Scientist: The target is a Raf-like protein from Pseudomonadota: MEKLEIQSPAFATGAPIPKEYTQQGSDMSPPLEITNIPKGTQSLVLVCVDPDAPDPEAPKLTFVHWVAYNLPAQDLSIPEGADLENLFPGSCEGVNGRGTVGYIGPKPPIGTHRYFFKVFAVDTVLSFNEPPELKDVFNAIDGRVVQMAETMGTYKLQF

The starting minibinder is: QRRRRRSLADLYLEFLDALEAVGGNEEAYERAVRFFLRFLDRQEDRGDAGDDDEFRAFLAAIQ

The two are predicted to dock like this:
Amino acid sequence: MEKLEIQSPAFATGAPIPKEYTQQGSDMSPPLEITNIPKGTQSLVLVCVDPDAPDPEAPKLTFVHWVAYNLPAQDLSIPEGADLENLFPGSCEGVNGRGTVGYIGPKPPIGTHRYFFKVFAVDTVLSFNEPPELKDVFNAIDGRVVQMAETMGTYKLQF
Amino acid sequence: QRRRRRSLADLYLEFLDALEAVGGNEEAYERAVRFFLRFLDRQEDRGDAGDDDEFRAFLAAIQ
């Protein structure tokens, strides 16, 4: 059985994220391919986080760029700038580190930051009374993760 | 009255907002980044004794 995988056709693992998926460009979500969904999966959780804020030489907090949940438990091709709720009925987005719902792209203040796109195959579906933060999603899936995968891209401010 | 407490996340968001206000002024941008990093170092050395008034005055001055 092959392992759960996430990758982007827009950047190889460890490579720079194209400017169009950042706040210095169009600020749209990158395209993502999620494959090999394990048996027992009821939904997918997809998140993007930056553990290198404010400075990768002295990181002090993890900044949340994307929270998505209740994605369908199947292989997914997510296009750039996806409207997840329309593309995958029943899916939802939560609150990012800027306090808005949905994706917000990289804009690191100093240095080259790592942006991890993580997918969690979980054995439940989630329900919240209001758009959740990452911590609420992680609390809800604790002990329910069948498998996790990640990919990573980098970004450094361009002047 | 208790002093207003700020989380690191709140400080970071205020810092990011200040950087946006600087725009393309590279020198002012660099100064703001250096100030914030030094301010965070002082916060850790002093615990919660950091000077919130100093931080606000700096943010106001770089706009």

All structures and binding changes here are computed predictions, unconfirmed by measurement.

Where does a binder with Y to E at position 12 and L to H at position 16 stand relative to the start?

Colleague: Far behind, by prediction. In the binder's first helix, Y12 rests against target A53, P54, L61, F63 and P109, and L16 against target R98. The variant cannot be placed reliably. A charge probably suits that nonpolar patch poorly, though either replacement could be responsible.

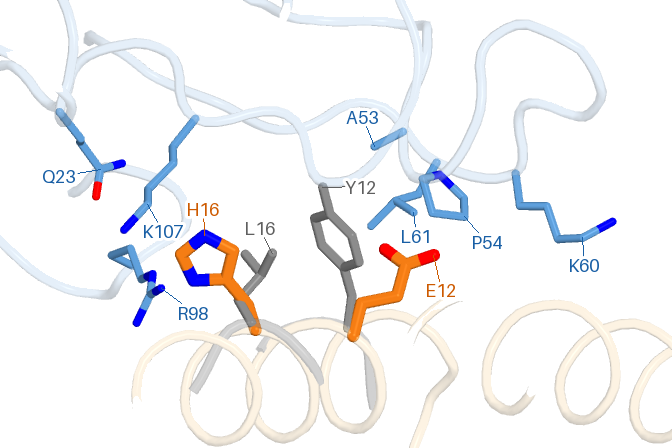
Y to E at position 12 and L to H at position 16 are overlaid on the earlier pose, with old side chains gray, new ones orange, and target residues including P54, L61 and R98 blue. Throughout, dashed lines are the polar contacts of just the one model drawn; the text follows the consensus of the predictions, so the two can differ.

Scientist: Which way does affinity move with L to G at position 8 and D to G at position 41?

Colleague: Downward, in the model. Binder L8 lies against target K60 and L61, while D41 grazes that lysine. Neither glycine holds a contact, and their flexibility may also loosen the helices.

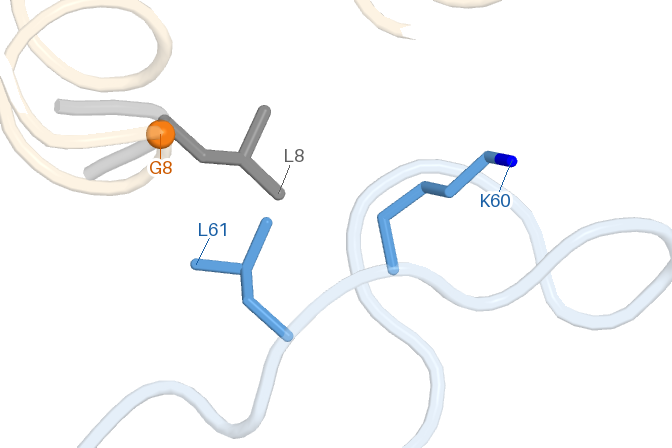
L to G at position 8 is shown beside target K60 and L61.

Scientist: How do D to W at position 17 and D to Q at position 41 alter the interaction?

Colleague: They leave predicted binding about the same. Binder D17's salt bridge to target R98 becomes a glancing tryptophan contact, and Q41 has no steady partner. That bridge seems dispensable.

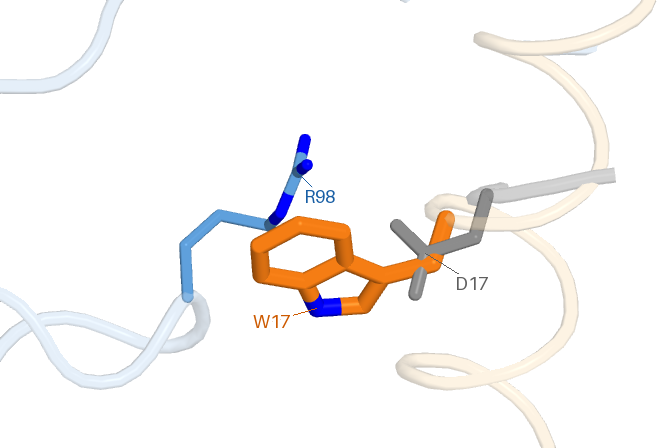
D to W at position 17 appears with target R98.

Scientist: Is L to P at position 13, with E to P at position 26, neutral?

Colleague: No, it is predicted to be detrimental. Binder L13 sits against target F63 and R98, whereas proline only brushes target G97 and R98. Position 26 has no steady contact either way. Both prolines lack a backbone hydrogen bond donor and may distort their helices.

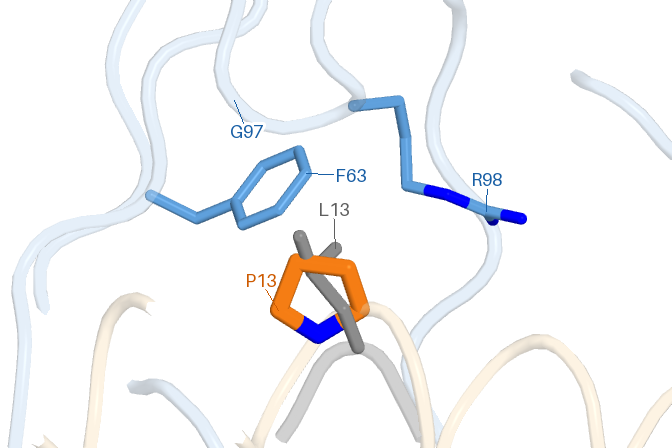
L to P at position 13 is shown with target F63, G97 and R98.

Scientist: With G to E at position 23 and G to L at position 50, does it bind less well than the running best?

Colleague: No, it is predicted to bind better, and both loop replacements carry forward. Binder E23 forms a salt bridge with target K107 where glycine had no partner, while L50 makes no steady contact. The bridge plausibly helps, though it isn't tested alone. Meanwhile, binder Y29 loses target L157 and F159, and binder L40 loses its packing against target K60.

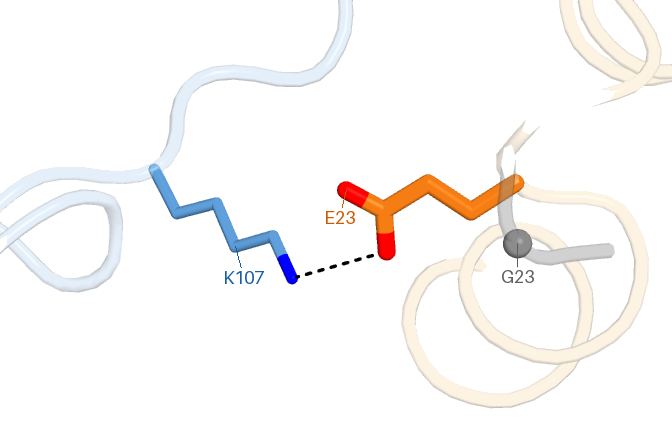
G to E at position 23 appears beside target K107.

Scientist: Does binding get worse or better with Y to H at position 29 and F to K at position 35?

Colleague: Better, the prediction says, making this the running best. In the second helix, H29 keeps tyrosine's hydrogen bond to the backbone of target P109 and adds contact with target F159. Binder E26, V33 and L37 gain target F159, P109 and A58 respectively, although some other contacts go, including binder E44's bridge to target K60. The smaller ring may fit more closely. Position 35 has no steady contact, but its lysine could contribute indirectly.

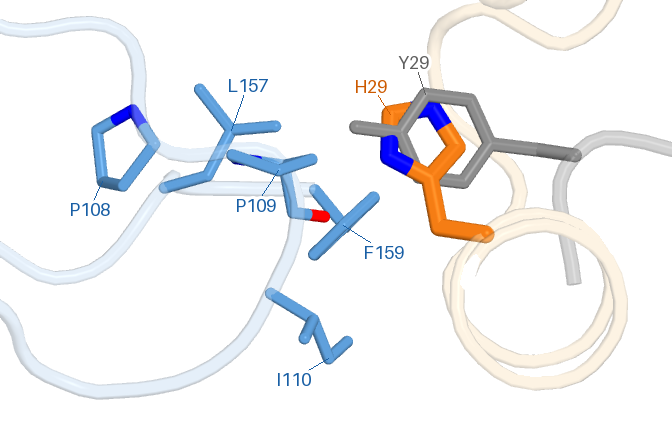
Y to H at position 29 is shown with target P109, I110 and F159.

Scientist: Where do A to L at position 32 and I to V at position 62 leave the design?

Colleague: About level with the running best in predicted binding, so neither is kept. These positions, in the second and third helices, engage the target neither before nor after, which may explain their tolerance.

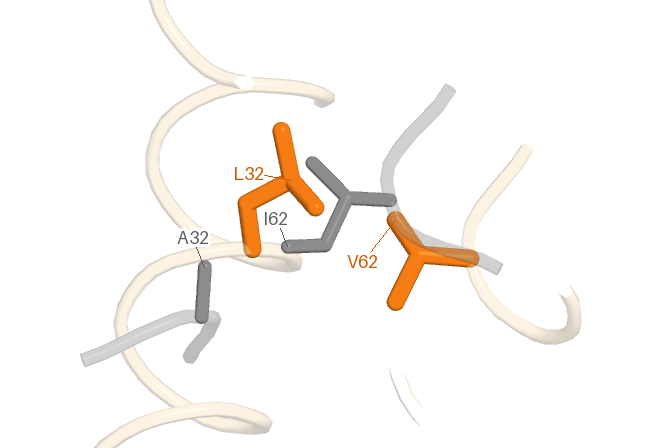
A to L at position 32 and I to V at position 62 appear with no target residue close enough to draw.

Scientist: Which way does affinity go with E to D at position 20 and A to E at position 49?

Colleague: It is expected to stay put. Binder D20 forms a salt bridge with target K107, which E20 only grazed, and loop position 49 remains unengaged. Perhaps another acid adds little when E23 is already in the binder.

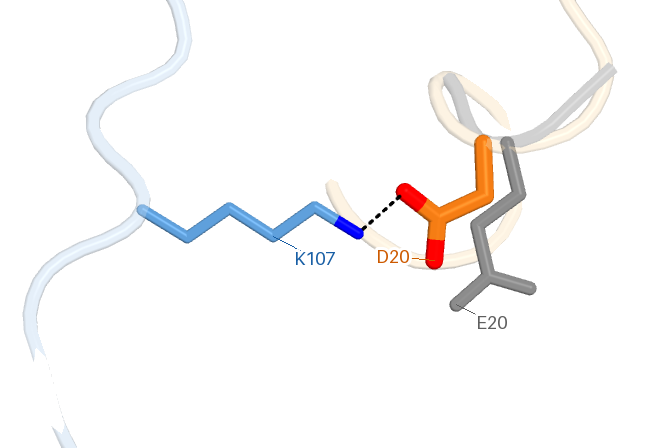
E to D at position 20 is shown beside target K107.

Scientist: What do F to Y at position 36 and R to A at position 38 do to the interaction?

Colleague: It is greatly diminished in the model. Either ring at 36 meets target P54, and position 38 has no steady partner, so their own contacts don't explain it. Binder L37 loses target A58 and K60, and salt bridges rearrange. The added hydroxyl might be poorly accommodated, or the arginine might have supported the second helix.

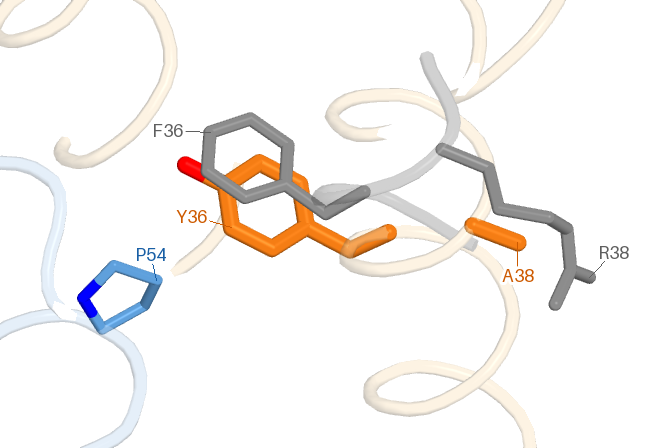
F to Y at position 36 and R to A at position 38 appear with target P54.

Scientist: Is a round of L to Y at position 8 and L to M at position 37 neutral?

Colleague: No, predicted binding suffers. Binder Y8 still meets target K60, while M37 keeps target P54 and K60 but exchanges A58 for D55. Leucine's compact, branched shape may fit better at one or both sites.

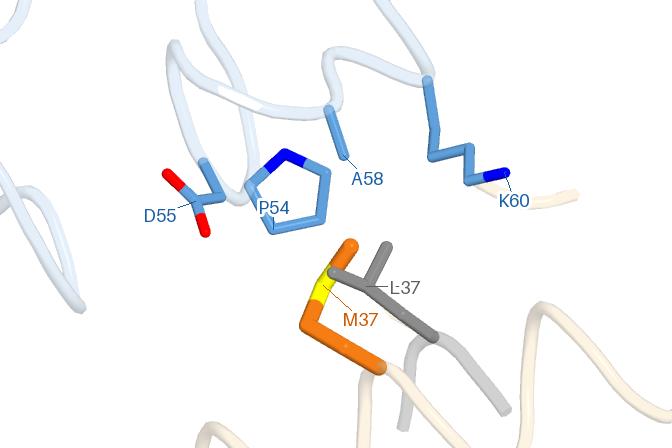
L to M at position 37 is shown with target P54, D55, A58 and K60.

Scientist: Does the variant with Y to E at position 12 and H to N at position 29 bind less well?

Colleague: Yes, far less well by prediction, with no dependable placement. It removes the binder's ring on the patch around target F63, and the histidine touching target P109 and F159. Both rounds with E12 end this way, which casts suspicion on it without isolating it.

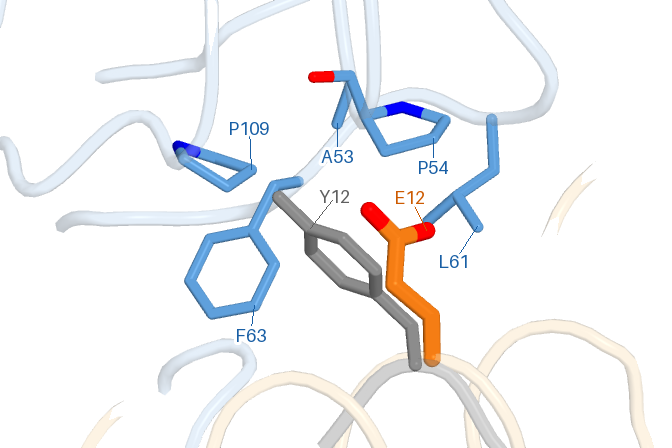
Y to E at position 12 appears with target A53, P54, L61, F63 and P109.

Scientist: Is binding worse or better with A to R at position 9 and E to D at position 20?

Colleague: Most likely neither, as modelled. Binder A9 only skims target L61, whereas arginine reaches target G97 and pairs with target E133. Binder D20 again bridges to target K107. The cost of taking these charges out of water may offset their attraction.

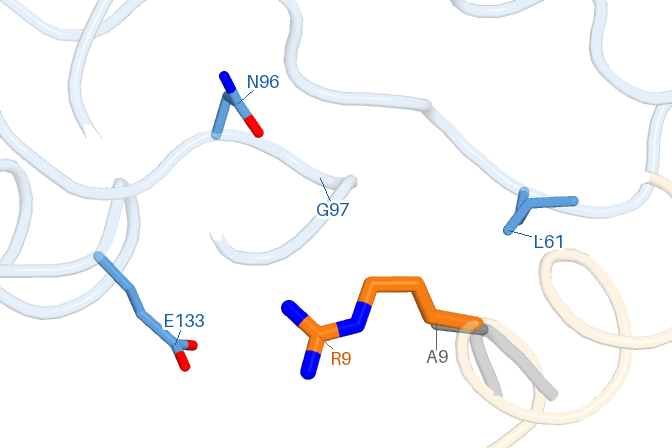
A to R at position 9 is shown with target L61, G97 and E133.

Scientist: Where does L to Y at position 37, with L to F at position 40, stand against the running best?

Colleague: Far behind in predicted binding. Position 37 leaves target P54, A58 and K60 for I110 and a hydrogen bond with D55, while binder F40 settles against target K60. The binder shifts, and its L8 and D41 lose that lysine. The larger rings may crowd the interface.

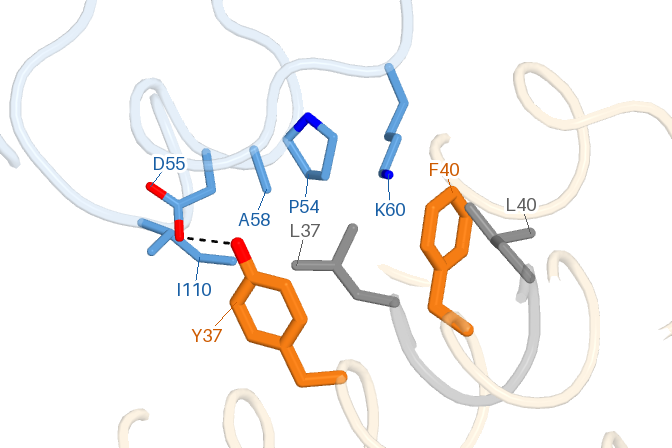
L to Y at position 37 and L to F at position 40 appear with target P54, D55, K60 and I110.

Scientist: How does affinity move with A to M at position 9 and E to R at position 30?

Colleague: Computed affinity holds about steady. Binder M9 gains packing against target L61 and F63 without evident benefit. Position 30 touches target I110 with either charge, suggesting that contact uses the side chain's carbon stem.

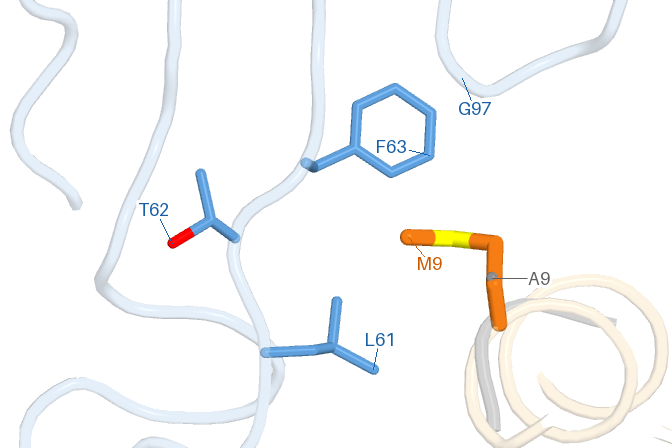
A to M at position 9 is shown beside target L61 and F63.

Scientist: How do L to D at position 13 and N to V at position 25 affect the interaction?

Colleague: It is predicted to weaken sharply. Binder D13 forms a salt bridge with target R98 but gives up leucine's contacts with target F63 and G97. Loop position 25 loses only a faint touch on target F159. As with proline at 13, lost nonpolar packing is a plausible cause.

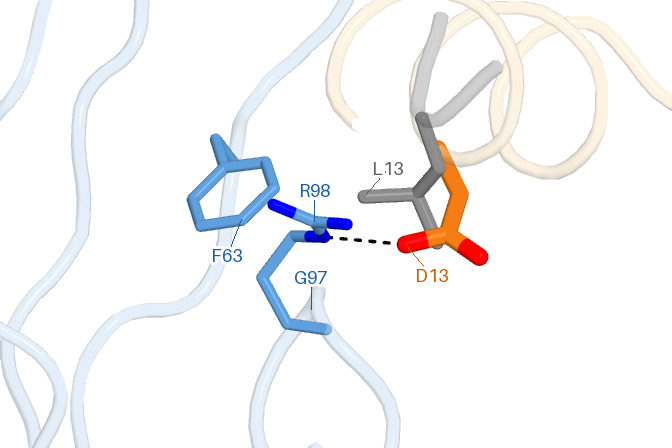
L to D at position 13 appears with target F63, G97 and R98.

Scientist: Are L to H at position 19 and L to E at position 37 neutral together?

Colleague: No, they are strongly detrimental in the prediction. Position 19 loses target P109. Binder E37 gives up leucine's contacts and lies against target D55, where the like charges probably repel, despite a new bridge from binder R34 to that aspartate.

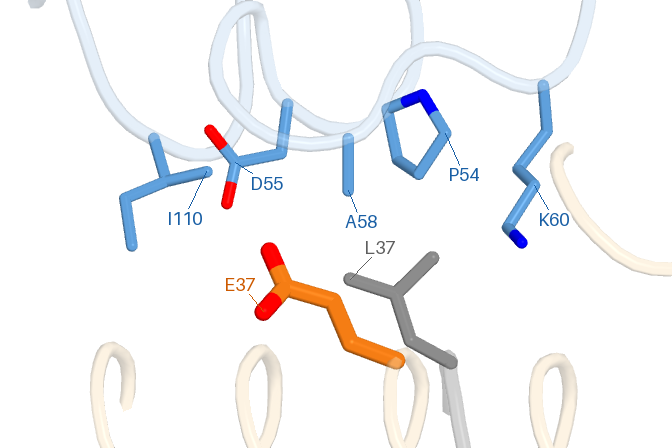
L to E at position 37 is shown with target P54, D55, A58 and K60.

Scientist: With L to V at position 19 and N to T at position 25, does it bind less well?

Colleague: No, it is expected to bind about as well. The shorter binder V19 loses target P109, and T25 grazes target F159 as asparagine did. That P109 contact seems expendable, pointing toward E37 in the previous round, although H19 could carry its own cost.

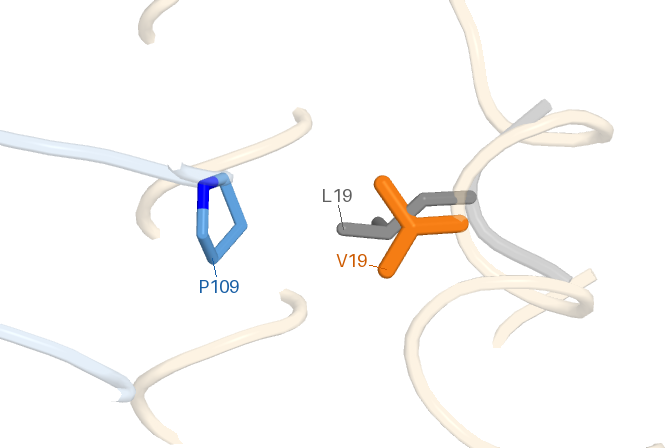
L to V at position 19 appears beside target P109.

Scientist: Which design is best overall?

Colleague: The one combining G to E at position 23, Y to H at position 29, F to K at position 35 and G to L at position 50. It is predicted to bind far better than the start, with a confidently modelled interface.

Its sequence is: QRRRRRSLADLYLEFLDALEAVEGNEEAHERAVRKFLRFLDRQEDRGDALDDDEFRAFLAAIQ

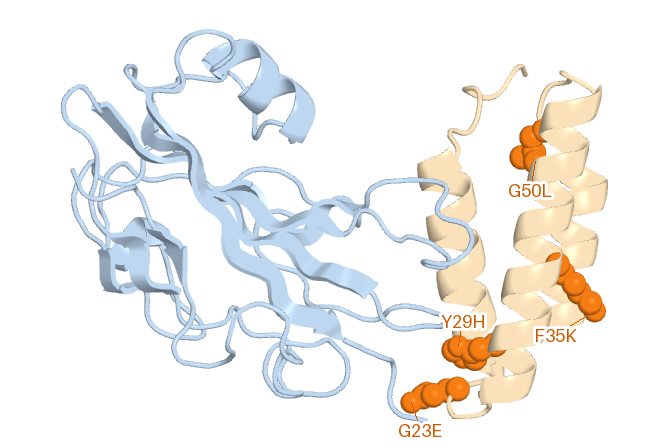
The final complex shows the target in pale blue and the binder in pale orange, with side chains that differ from the start as orange spheres.

Scientist: What does this target want from a binder?

Colleague: The predictions favor a closely fitted, largely nonpolar center. On the first helix, that means aromatic Y12 among target A53, P54, L61, F63 and P109, with leucine at 13 against target F63 and leucine at 8 against target K60. On the second, it means phenylalanine at 36 and leucine at 37 over target P54. Around these, they favor an acid at 23 near target K107, and histidine at 29 by target P109 and F159. Because replacements came in pairs, each preference is an inference.

The predictions disfavor designs with acids at binder positions 12, 13 or 37, bulkier residues at 36, 37 and 40, or glycine and proline in the helices. Extra contacts from positions 9 and 20 bring no clear predicted gain, so preserving the central fit appears to matter more than adding salt bridges.